The target is a bacterial (R)-specific enoyl-CoA hydratase, from Pseudomonadota: MSDFHVKVGDGATFTKTVSESDVYLFAGITGDLAPNHVNKAYMEKSSYGKLMAHGALMVGYMSTASSKAIEHCRDADETPVSLGYDRLRFLKPVFLGDTVTVDYEITAIDKERRRSTADIKVTNQDGDLTAVGQHILKWVPNT

The starting binder is a nanobody of 113 residues: QVQLQESGGGLVQAGGSLRLSCAASGNFRSINVIGWYRQAPGKEREFVAAISSKGITDYADSVKGRFTISRDNAKNTVYLQMNSLKPEDTAVYYCASKKYGYWGQGTQVTVSS

Here is the predicted structure of the unmutated complex.
């Protein structure tokens, strides 16, 4: 009998500088044109002083890290699909030009329900925690 | 930034027991999952067991019920209690934070028949 496709301790990191194109494309694709993300003059009047990324863009980067963590499973007899994210929190603003690192690490396997659960942290270039959550993958049999 | 050192390996008769230790130095508290892996001569390294900072454990099917992983945060140490040892458990055993690529140097376990 083979073991499950992933093990507790499997994971990946993903590091990216958040560019204007990241934020403007995300705003355009989603329609979330809130001035926090697209109106520099508006934000210069705020206590933050500059444009910030959408909190939801960090979830997009979490999805990248999950794909990296499981890319060794291409030949598996099951399809991993995202079941959801639990306890997402956006703890600190991420600004244009910040470099974020996503740490994705599998912390639990449920072989009967065919699920893996991962803990996720997002940190900035200063080591500050900017977002957290858990990701649940469901491994769906191909037959 | 985390250094891992295994100890406790050795020669043991089949049916016997050994307890491996993995001492961590550096920023141990920043590491969520630590695991044990093993490599027999001519084979690929394989997963044995892992434990999260919350005490959630996972085991390879070949060792489940015989091996127990545990963690002592006060001593920055992870243990592998290996009971009912078999000749096929013979390998070099490594502790690791696989995600970060931190690996110990390994400790030899040899199980004689």
């Amino acid at each position: 009998m083979s073991d499950f496709h992933v093990k507790v301790g499997d994971g990946a990191t993903f590091t990216k500088t958040v560019s204007e194109s990241d934020v403007y494309l995300f705003a355009g694709i989603t329609g979330d044109l809130a001035p926090n993300h697209v109106n520099k003059a508006y934000m210069e009047k705020s206590s933050y002083g500059k444009l910030m990324a959408h909190g939801a863009l960090m979830v997009g980067y979490m999805s990248t890290a999950s794909s990296k963590a499981i890319e060794h499973c291409r030949d598996a007899d099951e399809t991993p699909v995202s079941l959801g994210y639990d306890r997402l929190r956006f703890l600190k603003p991420v600004f244009l030009g910040d470099t974020v690192t996503v740490d994705y690490e599998i912390t639990a396997i449920d072989k009967e329900r065919r699920r893996s659960t991962a803990d996720i942290k997002v940190t900035n270039q200063d080591g500050d925690l900017t977002a957290v959550g858990q990701h649940i993958l469901k491994w769906v049999p191909n037959t | 930034q985390v250094q891992l050192q295994e100890s406790g390996g050795g020669l043991v008769q089949a049916g016997g027991s050994l307890r491996l230790s993995c001492a961590a130095s550096g920023n141990f508290r920043s590491i969520n999952v630590i695991g044990w892996y093993r490599q027999a001569p001519g084979k690929e390294r394989e997963f044995v067991a892992a434990i999260s900072s919350k005490g959630i454990t996972d085991y390879a099917d070949s060792v489940k019920g015989r091996f127990t992983i545990s963690r002592d945060n006060a001593k920055n140490t992870v243990y592998l209690q290996m009971n009912s040892l078999k000749p096929e458990d013979t390998a070099v055993y490594y502790c690791a934070s696989k995600k970060y690529g931190y690996w110990g140097q390994g400790t030899q376990v040899t199980v004689s028949s």

The site is a patch of β-sheet formed by target residues G9 to T13, D103 to I109, and D119, bordered by the loop residues M1 to D3, K7, V8 and K111. Numbering runs sequentially along each chain and follows no antibody scheme. Every structure and outcome here is a computed prediction, with no laboratory measurement behind it. The starting nanobody, which the model cannot place on the target with confidence, is our first running best.

Round 1 pairs V33L in the binder's CDR1 with A50V in CDR2. One would expect this variant, compared with the running best, to bind the target more weakly. Both mutations enlarge a small hydrophobic side chain, but neither design has a reliable pose, so we cannot point to a clash.

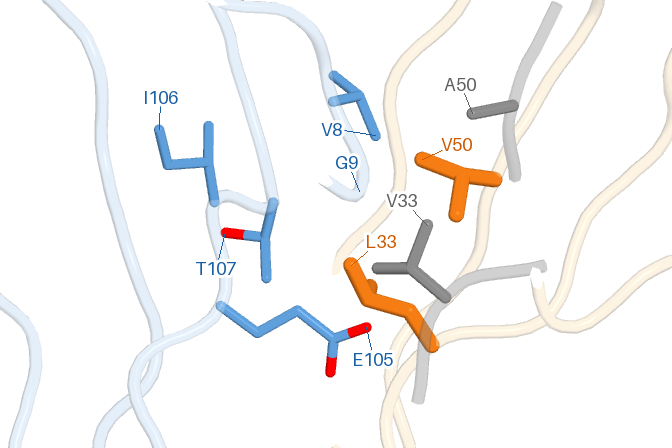
V33L and A50V near target V8, G9, E105 and T107, with old side chains in gray, new ones in orange and target residues in blue. Throughout, dashed lines are the polar contacts of just the one model drawn; a bond that most other predictions lack is treated as absent in the text.

Round 2 tries A50S. Under this variant, interaction with the target is predicted to be disfavoured. Serine adds a hydroxyl that is costly to bury without a partner, though with the placement still uncertain, that explanation is only a guess.

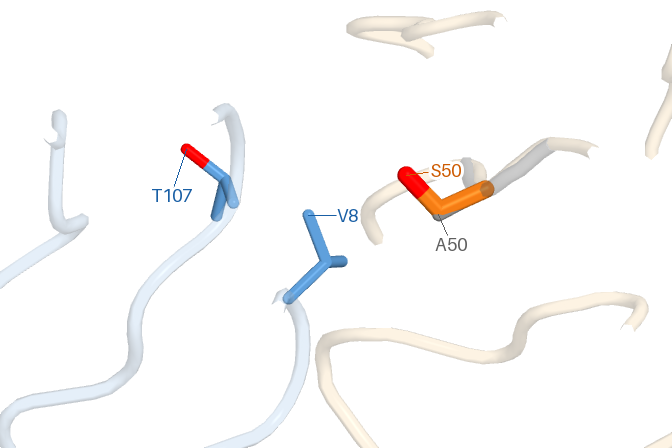
A50S near target V8 and T107, with the old binder laid onto the new pose.

Round 3 combines N32I and V33I in CDR1. Judged against the running best, the variant's modelled hold on the target is looser. The loop gives up a polar amide and gains hydrocarbon without settling on the target, and the two effects cannot be separated.

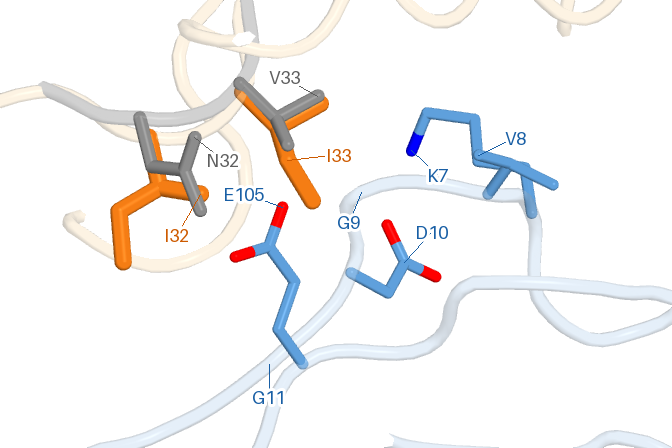
N32I and V33I near target K7 to G11 and E105, with the old binder laid onto the new pose.

Round 4 makes V33T, which is predicted to leave the binder less able to bind. Threonine keeps valine's branched shape while exchanging a methyl for a hydroxyl. That hints at a preference for a nonpolar group, although no trustworthy contacts are available to confirm it.

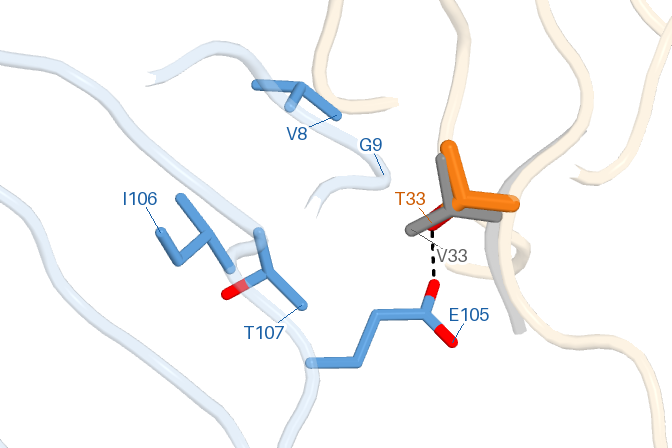
V33T near target V8, G9, E105 and T107.

Round 5 brings V33L together with D58F in CDR2, and the binder is now expected to bind less readily. An aromatic ring replaces a carboxylate, but the pose remains unresolved and neither mutation can be singled out.

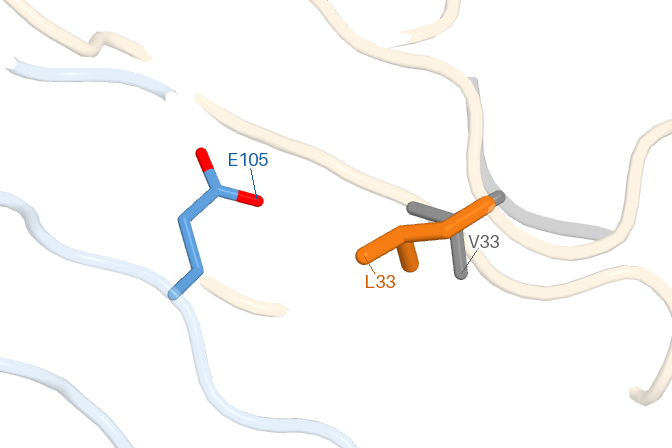
V33L near target E105, with the old binder laid onto the new pose.

Round 6 takes V33L alone. One would expect weaker binding than with the running best. Again there is no dependable pose, but we learn that leucine is unfavourable by itself, so the results of rounds 1 and 5 need not come from A50V or D58F.

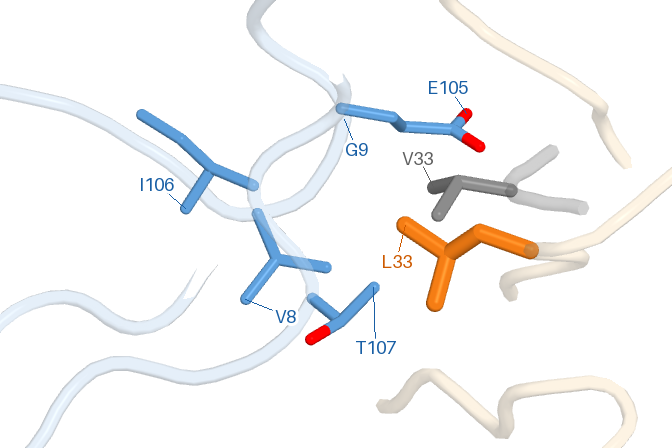
V33L near target V8, G9, E105 and T107.

Round 7 moves to CDR3 with Y100V. Interaction with the target is predicted to be disfavoured. A small aliphatic group replaces the phenol ring, and the binder still finds no definite position that could explain the result.

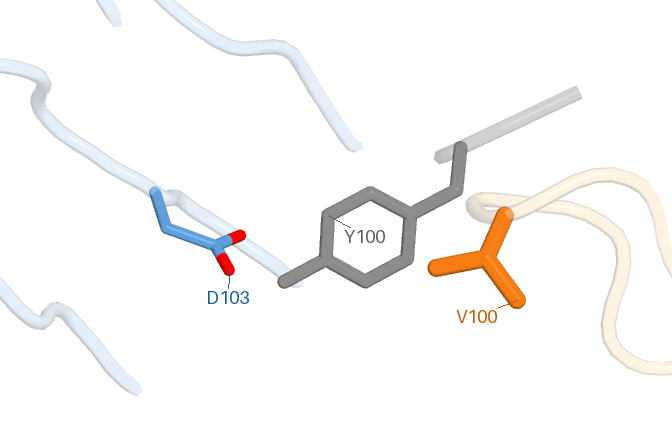
Y100V near target D103.

Round 8 pairs R29S in CDR1 with Y100K in CDR3. Judged against the running best, the computed hold is firmer, and a credible pose emerges. Binder S29 makes no lasting contact with the target, while K100 just grazes target D103. A lysine plausibly suits that acidic neighbour better than tyrosine or valine, but removing the arginine may matter too. Both mutations are carried forward in the new running best.

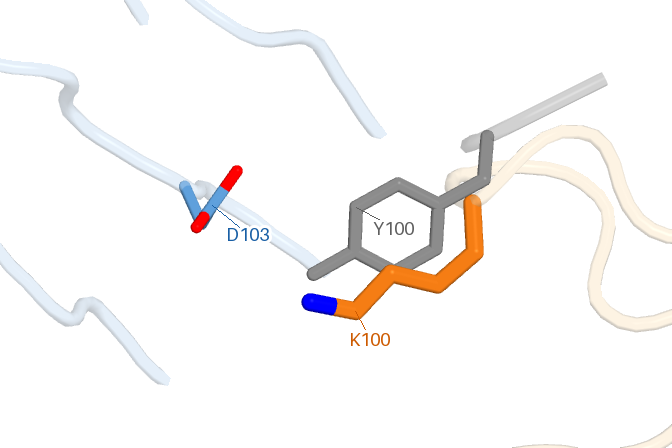
Y100K near target D103.

Round 9 makes S52T in CDR2, which is predicted to leave the binder much better able to bind. Serine only brushes target T107, whereas threonine rests against it. The added methyl probably fills a small gap while the hydroxyl is retained. The gain comes despite the loss, in this model, of a hydrogen bond from binder N32 to target D119. S52T joins the running best.

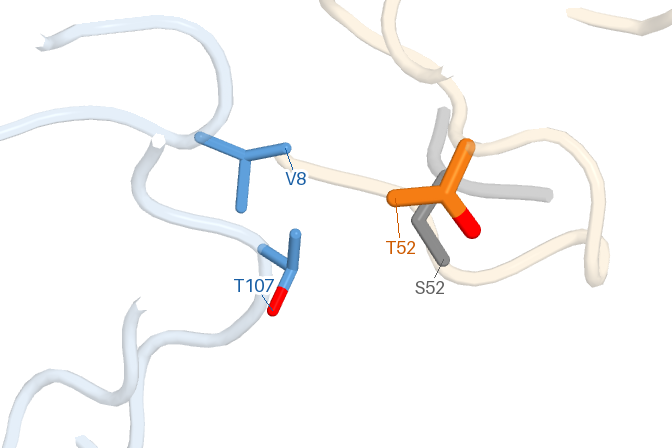
S52T near target V8 and T107.

Round 10 combines I56T in CDR2 with K99L in CDR3, and the binder is now expected to bind far more readily. Where I56 skims target T107, T56 sits against A108. Binder K99 lies across target G11, A12 and E105 and forms a salt bridge with D103. L99 gives up the salt bridge and packs against all of these residues.

Leucine may suit this spot because glycine and alanine leave a shallow surface for hydrocarbon to cover, while binder K100 remains nearby to offset the charge of D103. We cannot divide the credit between the mutations, and both enter the running best.

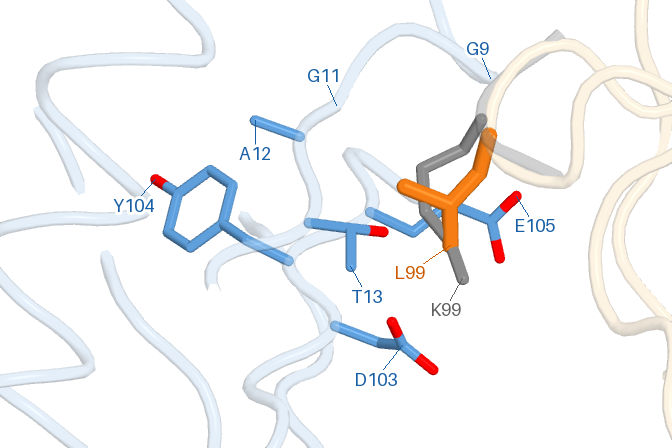
K99L near target G11, A12, D103 and E105.

Round 11 tries V33I with L99F. One would expect this variant to bind much more weakly than the running best. Binder I33 keeps valine's contacts with target V8, G9 and E105 and also reaches T107, while F99 touches the same residues as leucine. No partner is lost, so the contacts do not explain the drop, though either larger side chain might crowd the interface.

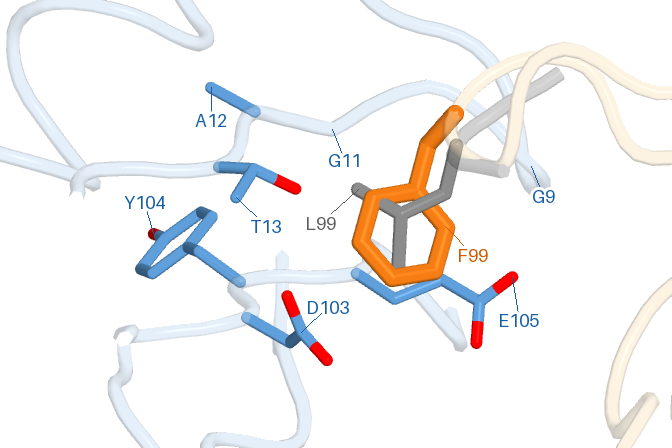
L99F near target G11, A12, D103 and E105.

Round 12 returns to V33L, now in the current running best. Interaction is predicted to be strongly disfavoured. Leucine leaves target V8 and G9, lies against E105 and T107, and makes a backbone hydrogen bond to E105.

The changes spread along the binder. A50 loses its packing on target V8, D58 loses its hydrogen bond to the V8 backbone, and framework F47 shifts from target K7 to V8. Binder N32 gains a hydrogen bond to E105 and K98 comes to rest on G9, evidently without compensating. The likely lesson is that a little extra length at position 33 displaces the binder from a better seat.

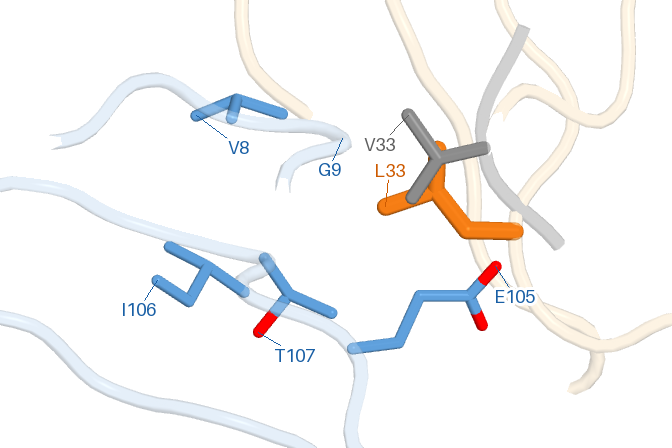
V33L near target V8, G9, E105 and T107.

Round 13 makes Y59F in CDR2. The modelled hold is neither appreciably firmer nor looser. Either ring has only glancing contact with target D3, so the hydroxyl seems to contribute little. The running best keeps its tyrosine.

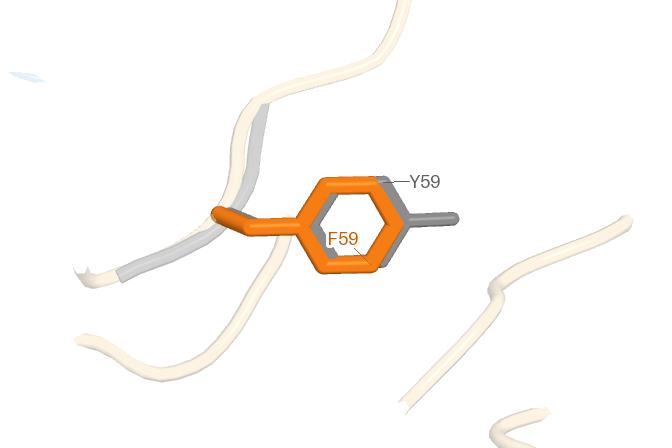
Y59F, with no target residue close enough to be drawn.

Round 14 pairs D58A in CDR2 with K98Y in CDR3, which is predicted to leave the binder far less able to bind. In the running best, binder D58 lies against target V8 and hydrogen-bonds to its backbone, while K98 forms a salt bridge with target D10. Alanine cannot supply that hydrogen bond, tyrosine has no positive charge, and the variant can no longer be placed reliably. Either loss, or both, could be responsible.

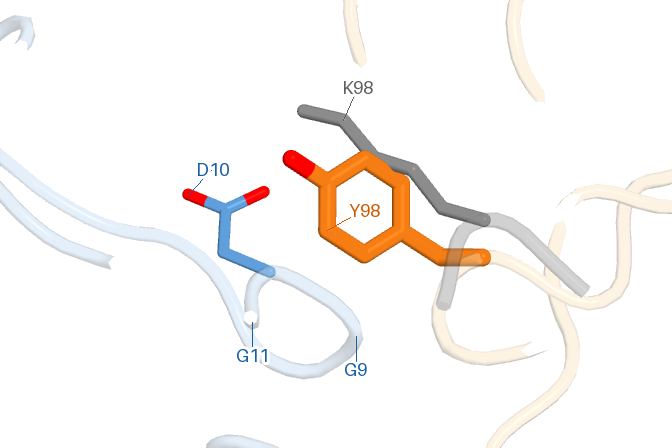
K98Y near target G9, D10 and G11, with the variant laid onto the earlier design's pose.

Round 15 combines T56Y with K98E, and the binder is now expected to bind far less readily. Tyrosine gives up threonine's packing on target A108 and only grazes T107. Glutamate replaces the salt bridge to target D10 with a negative charge close to that aspartate. Repulsion is a reasonable suspect, but the change at position 56 could contribute as well.

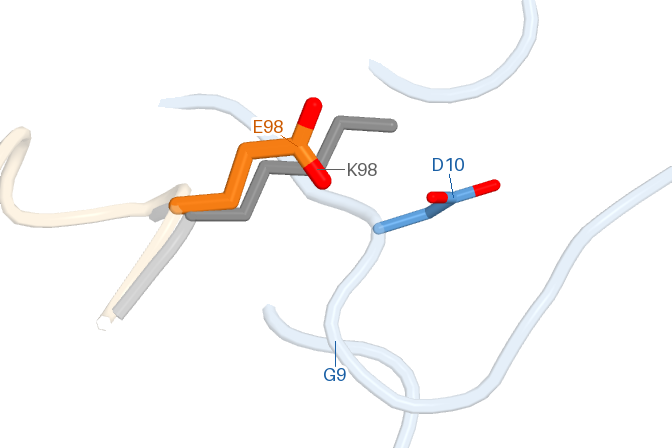
K98E near target G9 and D10.

Round 16 tries K54L in CDR2. One would expect it to bind more weakly than the running best. Neither side chain keeps a consistent contact with the target, so the contacts offer no explanation.

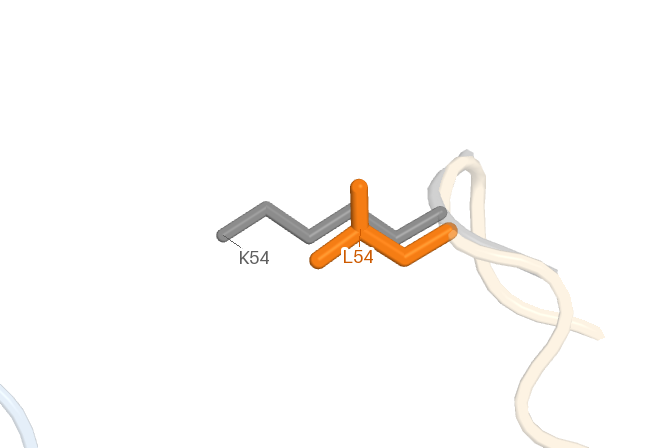
K54L, with no target residue close enough to be drawn.

Round 17 makes L99Y. Under this variant, interaction is predicted to be disfavoured. Tyrosine covers target G11, A12, D103 and E105 just as leucine does, so any difference presumably lies in the quality of the fit. A rigid ring may match this surface less well, which would agree with the phenylalanine variant of round 11.

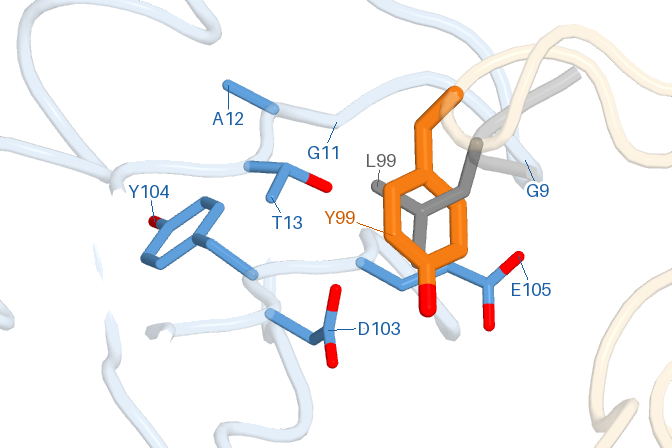
L99Y near target G11, A12, D103 and E105.

Round 18 makes V33N. Judged against the running best, the computed hold is far looser. Valine nestles against target V8, G9 and E105, whereas the asparagine variant has no dependable pose. Taken with threonine and leucine, this suggests that the position needs both valine's nonpolar character and its compact shape.

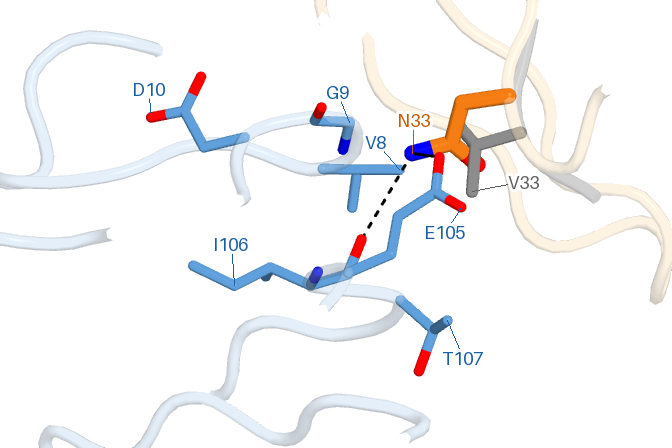
V33N near target V8, G9, E105 and T107.

The best design overall is the one from round 10, carrying R29S, S52T, I56T, K99L and Y100K. It has a confidently modelled interface and is predicted to bind far better than the start.

Its sequence is: QVQLQESGGGLVQAGGSLRLSCAASGNFSSINVIGWYRQAPGKEREFVAAITSKGTTDYADSVKGRFTISRDNAKNTVYLQMNSLKPEDTAVYYCASKLKGYWGQGTQVTVSS

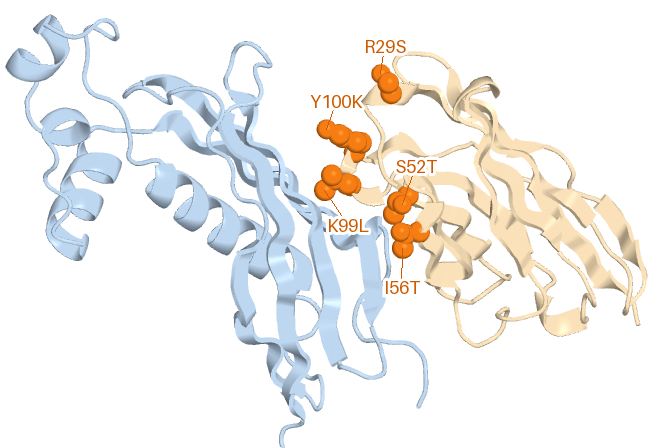
The final complex, with the target in pale blue, the binder in pale orange and side chains that differ from the start as orange spheres.

For this target, the predictions favour compact side chains lying close against the sheet. On the binder, that means valine at 33 against target V8, G9 and E105, alanine at 50 against V8, and threonine at 52 against T107. They also favour threonine at 56 against A108 and leucine at 99 over G11, A12, D103 and E105, although these arrive as a pair.

Around this packing, the favoured design matches the target's polar groups. Binder K98 and K100 form salt bridges with target D10 and D103, and D58 hydrogen-bonds to the backbone of V8, though none of these partnerships is isolated by a single mutation of the running best. In the final model, binder N32 also hydrogen-bonds to target D119, and framework F47 rests on K7. Framework D61 forms a salt bridge with target K111, and packs and hydrogen-bonds with D3 despite their like charges. Binder position 59 tolerates tyrosine or phenylalanine, and lysine is preferred to leucine at 54.

The predictions argue against larger or polar side chains at binder position 33, serine at 50 or 52, an aromatic ring at 99 and, more tentatively, an acidic or uncharged residue at 98, facing target D10.